# Side-chain changes in a minibinder against a putative cytidine deaminase

The site on this putative cytidine deaminase from Magnetofaba australis posed a problem of mixed chemistry. Its largely helical surface placed aliphatic and aromatic side chains beside charges of both signs, so a binder had to cover nonpolar patches without stranding their polar neighbours.

Target sequence: MEHVEDDPLRAFLTKTMQDIGGAKLPDYLPASEIKRLLAEAWWARGFAHAPYSDYAVGAALLDENTGIHSGCNVENASLGLSMCAERVALFKGVCDGERHYLALSLVAEADAEGQPIAPCGACLQTLGEFLQPETTVFLASVAGALRVTTFGALFPKPFRLDPKGA

Starting binder: GELSPEEQAVADTLRALMRGEARLERRILRRLRAGGRDREGLEALLARIRALQARLRPFERYALDPAVMPEIEAAEDEYFAVMGELQRR

Modelled complex:
Amino acid sequence: MEHVEDDPLRAFLTKTMQDIGGAKLPDYLPASEIKRLLAEAWWARGFAHAPYSDYAVGAALLDENTGIHSGCNVENASLGLSMCAERVALFKGVCDGERHYLALSLVAEADAEGQPIAPCGACLQTLGEFLQPETTVFLASVAGALRVTTFGALFPKPFRLDPKGA
Amino acid sequence: GELSPEEQAVADTLRALMRGEARLERRILRRLRAGGRDREGLEALLARIRALQARLRPFERYALDPAVMPEIEAAEDEYFAVMGELQRR
Repeated sequence: MEHVEDDPLRAFLTKTMQDIGGAKLPDYLPASEIKRLLAEAWWARGFAHAPYSDYAVGAALLDENTGIHSGCNVENASLGLSMCAERVALFKGVCDGERHYLALSLVAEADAEGQPIAPCGACLQTLGEFLQPETTVFLASVAGALRVTTFGALFPKPFRLDPKGA
Repeated sequence: GELSPEEQAVADTLRALMRGEARLERRILRRLRAGGRDREGLEALLARIRALQARLRPFERYALDPAVMPEIEAAEDEYFAVMGELQRR
């Protein structure tokens, strides 16, 4: 008997949300918003331009006004010009005037051991201009494996410069 | 006063769902304005989202009764189904 549970997005959300119960989460992130944030990253992944790696990534940022900004990776034949999903999401949010973010979700195929993939160092450095160490990060595989962490745990020592006029 | 955990869950779920529906409606409307090949399918998805918005309108200000959670969850399931279908189009 075919049911709505055969829908890949719903299967993904059911699986990932099962893993939330053990996570230490801030009060301002109710399960319904986490579900929405994961769904938006999953959605964005579907539009990735990844013809060179075949590795599609989706990301979504939750701003302090509960708006969501999503992005997917956009590869370039010149590797230095490729843009990761989380940077696309961030730039869209900043261009809309949002500078404070409560959470990030990332959805991609798992590594060889079945574990969700974290952002690379360049993407972490870029995110560090806006994310705080306590910002919650949801790393999910397409199959529904979930790792809940913080930006500070992923990137404890960002490179920093003093702002002009400091 | 202060909401019970069950009442808070209802309120949080409804609020998140209403935000998601508004965003999804805008996505469907954008594709319809672009004039693509799948006008009939997109109009059907739009009708489903608008029916969902109408189902939820009575709870907008007063979604405090935990007994309504199954109805809100059923609406959420439909929302994600429309979202998934739109992505595949």

The 89-residue minibinder faced the target with its first and third helices. Each variant was made from the best design so far and compared with it. All structures, and whether each change helped or hurt binding, were computed rather than measured.

## 1. E76A, L86S and R88N

Together, E76A, L86S and R88N were predicted to bind far worse, and the complex could not be modelled confidently. On the binder's third helix, Glu76 had paired with target Lys35 and Arg88 with target Asp7, while Leu86 only grazed target Trp43. Neutral replacements cannot form salt bridges, which may explain the decline.

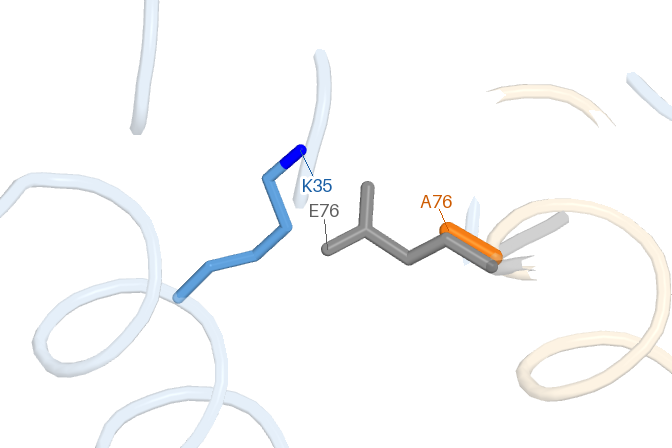
E76A near target Lys35, overlaid on the earlier design's pose, with the old side chain gray, the new one orange and target residues blue. Dashes in these pictures mark polar contacts in a single prediction; some don't hold up in repeat predictions, and the text doesn't count them.

## 2. G20E and Q87H

The variant with G20E and Q87H was a much poorer predicted binder, with no reliable placement. Binder Gln87 had hydrogen-bonded to the backbone of target Trp42 and Trp43 and rested against Trp43, Gly46 and Phe47. A rigid histidine ring may not reproduce that geometry, although glutamate could also have crowded the spot where binder Gly20 brushed target Arg36.

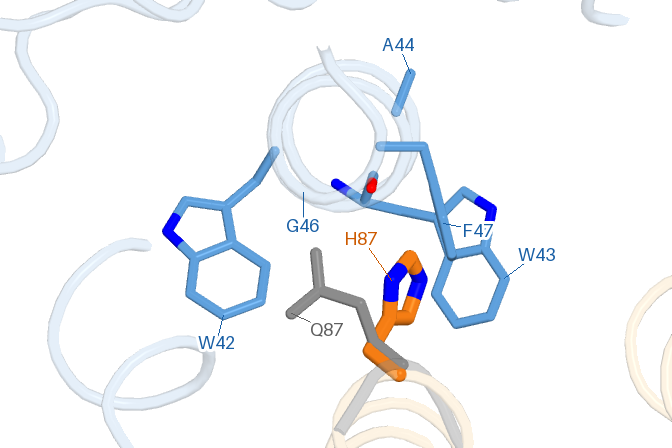
Q87H, overlaid on the earlier pose, with target Trp42, Trp43, Gly46 and Phe47.

## 3. R19Q and M83F

Predicted binding worsened with R19Q and M83F. In the first helix, Gln19 kept the hydrogen bond to target Thr66 and replaced a like-charge approach to target Arg36 with a hydrogen bond. Binder Phe83 touched target Leu9, Ala39, Glu40 and Trp43, as methionine had. Elsewhere, hydrogen bonds were gained and lost, with losses from binder Asp12 to target Ser32 and binder Gln87 to the Trp43 backbone. The bulkier ring may have shifted the fit.

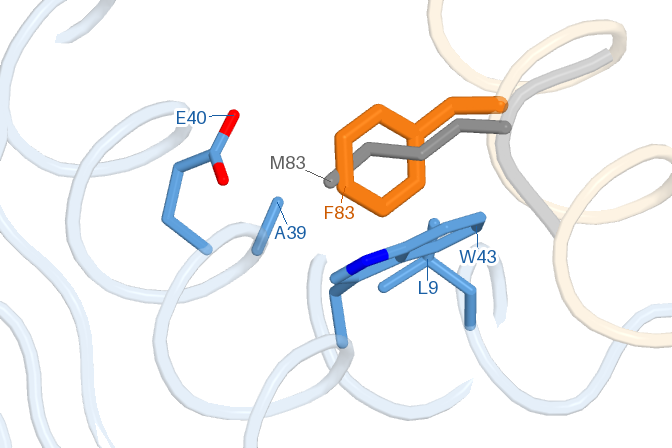
M83F with target Leu9, Ala39, Glu40 and Trp43.

## 4. L24M and G84T

Combining L24M and G84T gave a better predicted binder, and both were carried forward. Binder Gly84 had scarcely reached target Leu9, whereas threonine hydrogen-bonded to target Asp7 and packed against Pro8, a setting suited to its hydroxyl and methyl groups. Binder Ala81 and Met83 also gained backbone hydrogen bonds, to target Asp7 and Trp43 respectively. Neither residue at binder position 24 made steady contact, so Thr84 was the likelier contributor, though it was not tested alone.

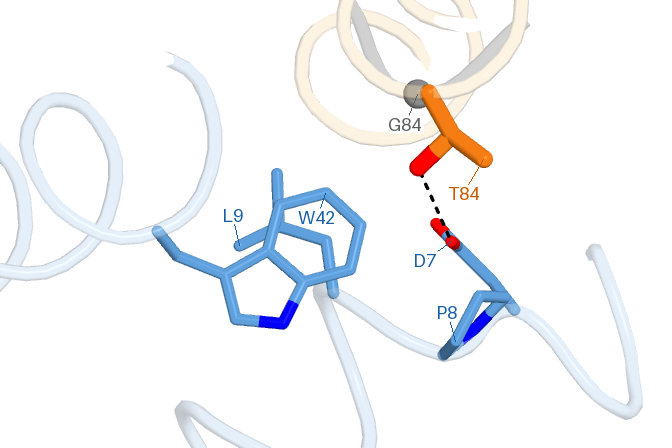
G84T with target Asp7, Pro8, Leu9 and Trp42.

## 5. A16M and Q87M

With A16M and Q87M, the design was predicted to bind far worse and its placement became uncertain. Binder Ala16 had lain against target Ser32, perhaps leaving little room for methionine. At position 87, methionine resembled glutamine in length but lacked the amide that had bonded to the target backbone at Trp42 and Trp43.

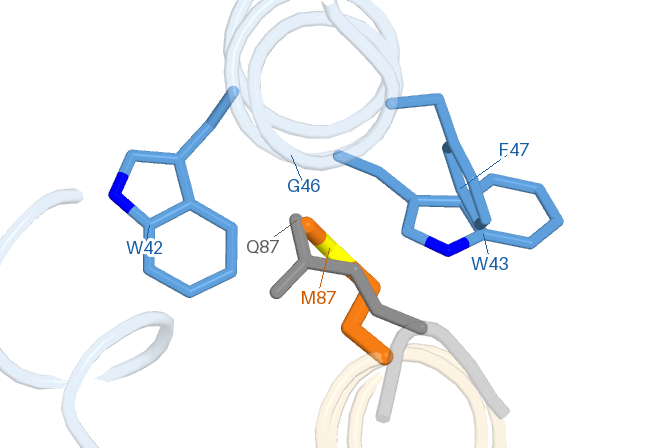
Q87M with target Trp42, Trp43, Gly46 and Phe47.

## 6. R23V, R27I and Q87R

R23V, R27I and Q87R produced a far poorer predicted binder without a dependable model of the complex. Binder Arg23 and Arg27 had both formed salt bridges with target Glu40, with Arg23 also contacting target Ile68 and Arg27 lying against Trp43. Valine and isoleucine offered neither their charge nor their reach. Arginine at 87 may also have been too long for the glutamine's niche.

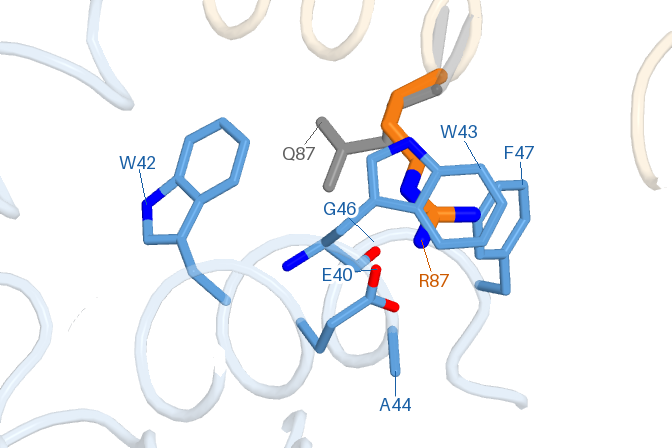
Q87R, overlaid on the earlier pose, with target Glu40, Trp42, Trp43 and Phe47.

## 7. R19K and L45Y

The R19K and L45Y variant was predicted to bind better and became the best design so far. Like the arginine in the preceding best design, binder Lys19 paired with target Glu33, hydrogen-bonded to Thr66 and sat close to the positive Arg36, although it no longer packed against Thr66. Position 45, in the second helix, made no lasting target contact with either residue. Binder Met24 now met target Trp43, and binder Arg23 hydrogen-bonded to target Ser70, but the substituted residues' own contacts did not explain the gain.

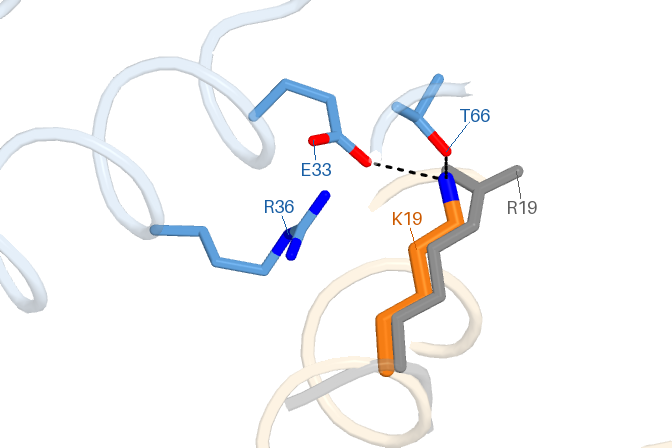
R19K with target Glu33, Arg36 and Thr66.

## 8. L17I, E76D and Y79F

A better predicted binder resulted from L17I, E76D and Y79F, and all three were retained. Shortening the acid at binder position 76 switched its salt bridge from target Lys35 to Arg36. Binder Ile17 and Phe79 touched Arg36 lightly, whereas Leu17 had lacked steady contact and Tyr79 had grazed target Glu40. Binder Ala16 and Phe80 now packed against Arg36, while Lys19 left it and lost its pairing with target Glu33. Giving Arg36 an acidic partner and nonpolar cover, in place of a like-charged neighbour, plausibly helped.

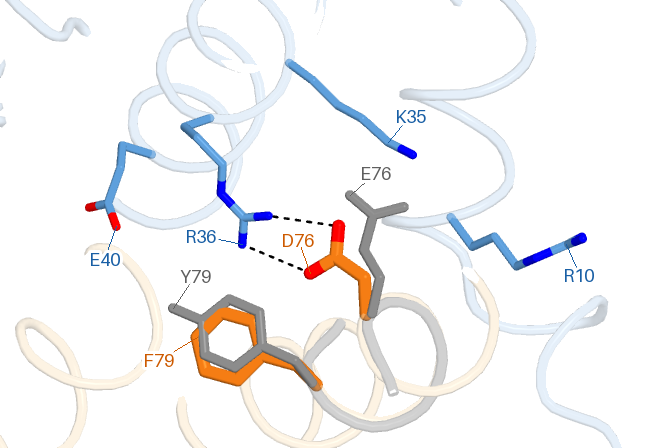
E76D and Y79F with target Arg10, Lys35, Arg36 and Glu40.

## 9. A16G and Q87H

Predicted binding fell sharply with A16G and Q87H, and no convincing arrangement emerged. Glycine removed the binder methyl group that had lain against target Ser32 and Arg36, and it generally destabilizes helices. Histidine again replaced the amide beside target Trp42 and Trp43. Its recurrence cast suspicion on Q87H without isolating it.

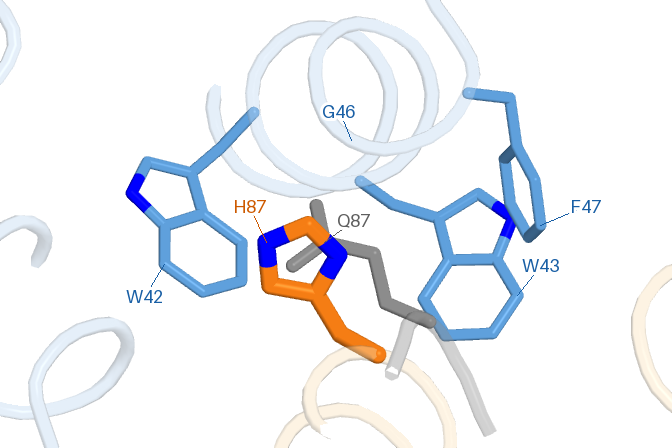
Q87H with target Trp42, Trp43, Gly46 and Phe47.

## 10. A16N and D77M

The design carrying A16N and D77M was predicted to bind much worse and could not be positioned with confidence. Asparagine put a larger, polar group where binder Ala16 had met target Ser32 and Arg36. Binder Asp77 had packed against target Val4 and Arg10 and formed a salt bridge with the latter, which methionine could not preserve. Either change could have been responsible.

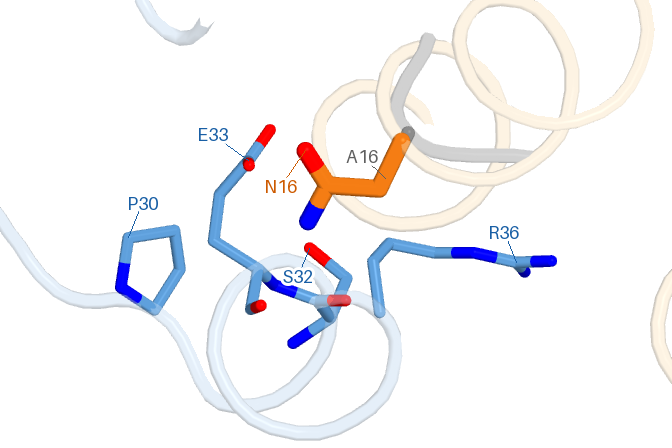
A16N, overlaid on the earlier pose, with target Pro30, Ser32, Glu33 and Arg36.

## 11. A81K and Q87W

A81K with Q87W made a far poorer predicted binder whose binding mode was unresolved. Binder Ala81 had only skirted target Asp7, a possible partner for lysine. Tryptophan at 87 could in principle stack with target Trp42, Trp43 or Phe47, but its bulk probably fitted poorly where glutamine had reached the backbone.

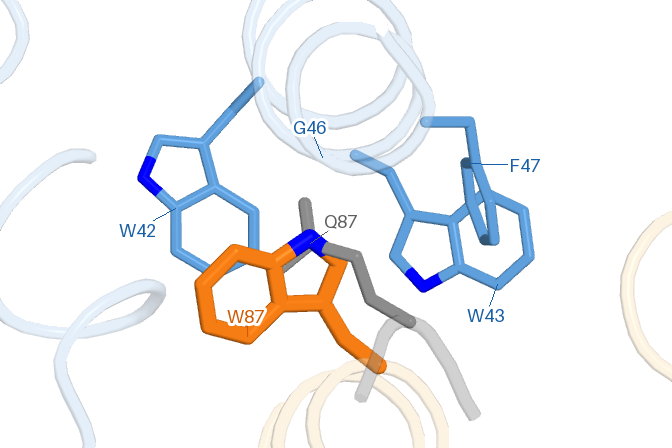
Q87W with target Trp42, Trp43, Gly46 and Phe47.

## 12. F79Q and F80L

Introducing F79Q and F80L led to much worse predicted binding. Binder Phe80 had spanned target Leu9, Leu13, Lys35 and Arg36, whereas leucine reached only the leucines. Binder Gln79 lost the light contact with Arg36, and Met24 separated from target Trp43. New polar contacts, including one between binder Asp76 and target Lys35, did not compensate. The phenyl ring at 80 appeared useful for covering the basic residues' aliphatic stems.

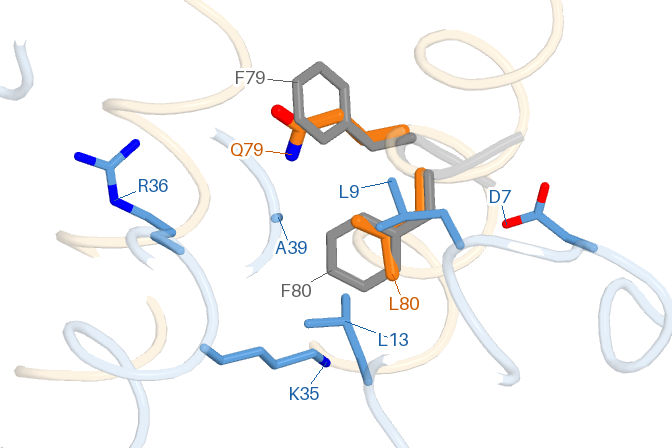
F80L and F79Q with target Leu9, Leu13, Lys35 and Arg36.

## 13. F79Q and F80Y

Pairing F79Q with F80Y also gave a far poorer predicted binder, this time without a trustworthy model. Tyrosine kept the binder's ring but added a hydroxyl that may have been awkward to bury near target Leu9 and Leu13. Because this variant and the previous one shared F79Q, the loss of binder Phe79 beside target Arg36 remained an alternative explanation.

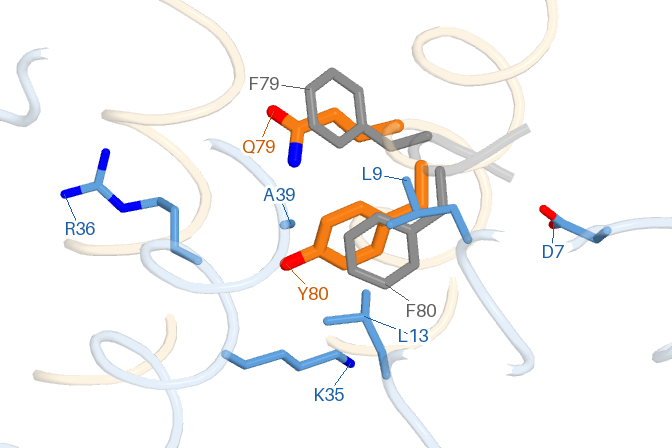
F80Y and F79Q with target Leu9, Leu13, Lys35 and Arg36.

## 14. I17L and M83K

The I17L and M83K variant was predicted to bind far worse, leaving its orientation in doubt. I17L restored the starting residue at a position that only brushed target Arg36. M83K seemed the likelier cause, since it introduced a charge where binder Met83 had nestled against the nonpolar target residues Leu9 and Trp43.

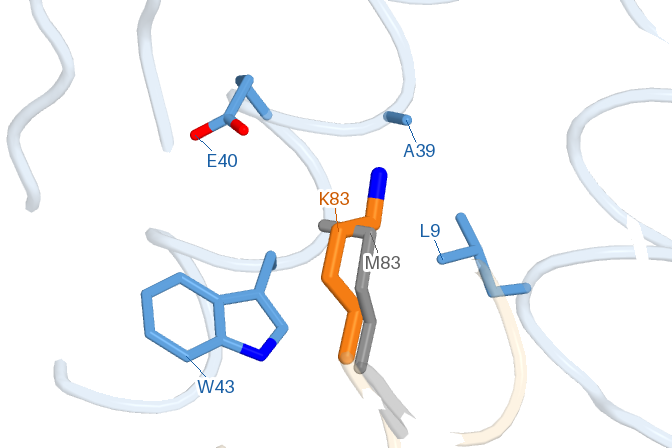
M83K, overlaid on the earlier pose, with target Leu9, Ala39, Glu40 and Trp43.

## 15. F80P and R88A

F80P and R88A yielded a much poorer predicted binder with no well-defined complex. Binder Arg88 had by then only glanced off target Pro8, so its removal probably mattered less. Proline stripped away the ring covering target Leu9, Leu13, Lys35 and Arg36 and was likely to distort the binder's third helix.

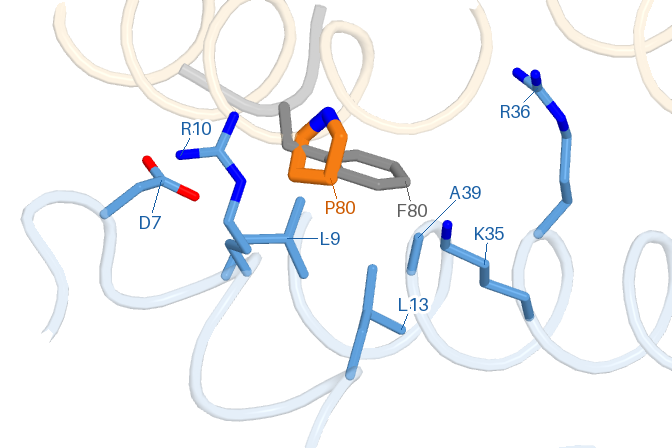
F80P with target Leu9, Leu13, Lys35 and Arg36.

## The best design and the target's preferences

Variant 8 was the best overall, combining L17I, R19K, L24M, L45Y, E76D, Y79F and G84T. It had a confidently modelled interface and was predicted to bind far better than the starting design.

Final binder: GELSPEEQAVADTLRAIMKGEARMERRILRRLRAGGRDREGLEAYLARIRALQARLRPFERYALDPAVMPEIEAADDEFFAVMTELQRR

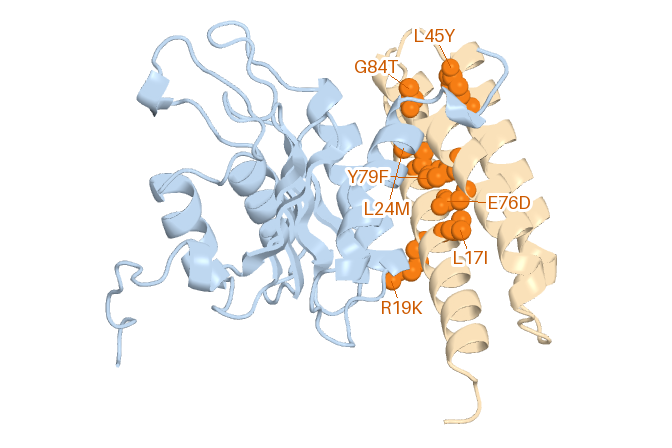
The final complex, with the target pale blue, the binder pale orange and side chains differing from the start as orange spheres.

Because changes were always combined, preferences at single positions remained inferences. On the binder's third helix, the predictions favored phenylalanine at 80 and methionine at 83 over the target's Leu9, Leu13 and Trp43 patch, and glutamine at 87 against the Trp42 and Trp43 backbone. They also favored threonine at 84 beside target Asp7 and Pro8, and acids at 76 and 77 opposite target Arg36 and Arg10. On the first helix, they favored a compact alanine at 16 against target Ser32 and Arg36, lysine at 19 near target Thr66, and arginines at 23 and 27 facing target Glu40.

The changes to avoid were those found only in poorer predicted binders: replacing Gln87, Phe80 or Ala16, placing a ring or a charge at 83, and neutralizing the binder residues that paired with the target's charges.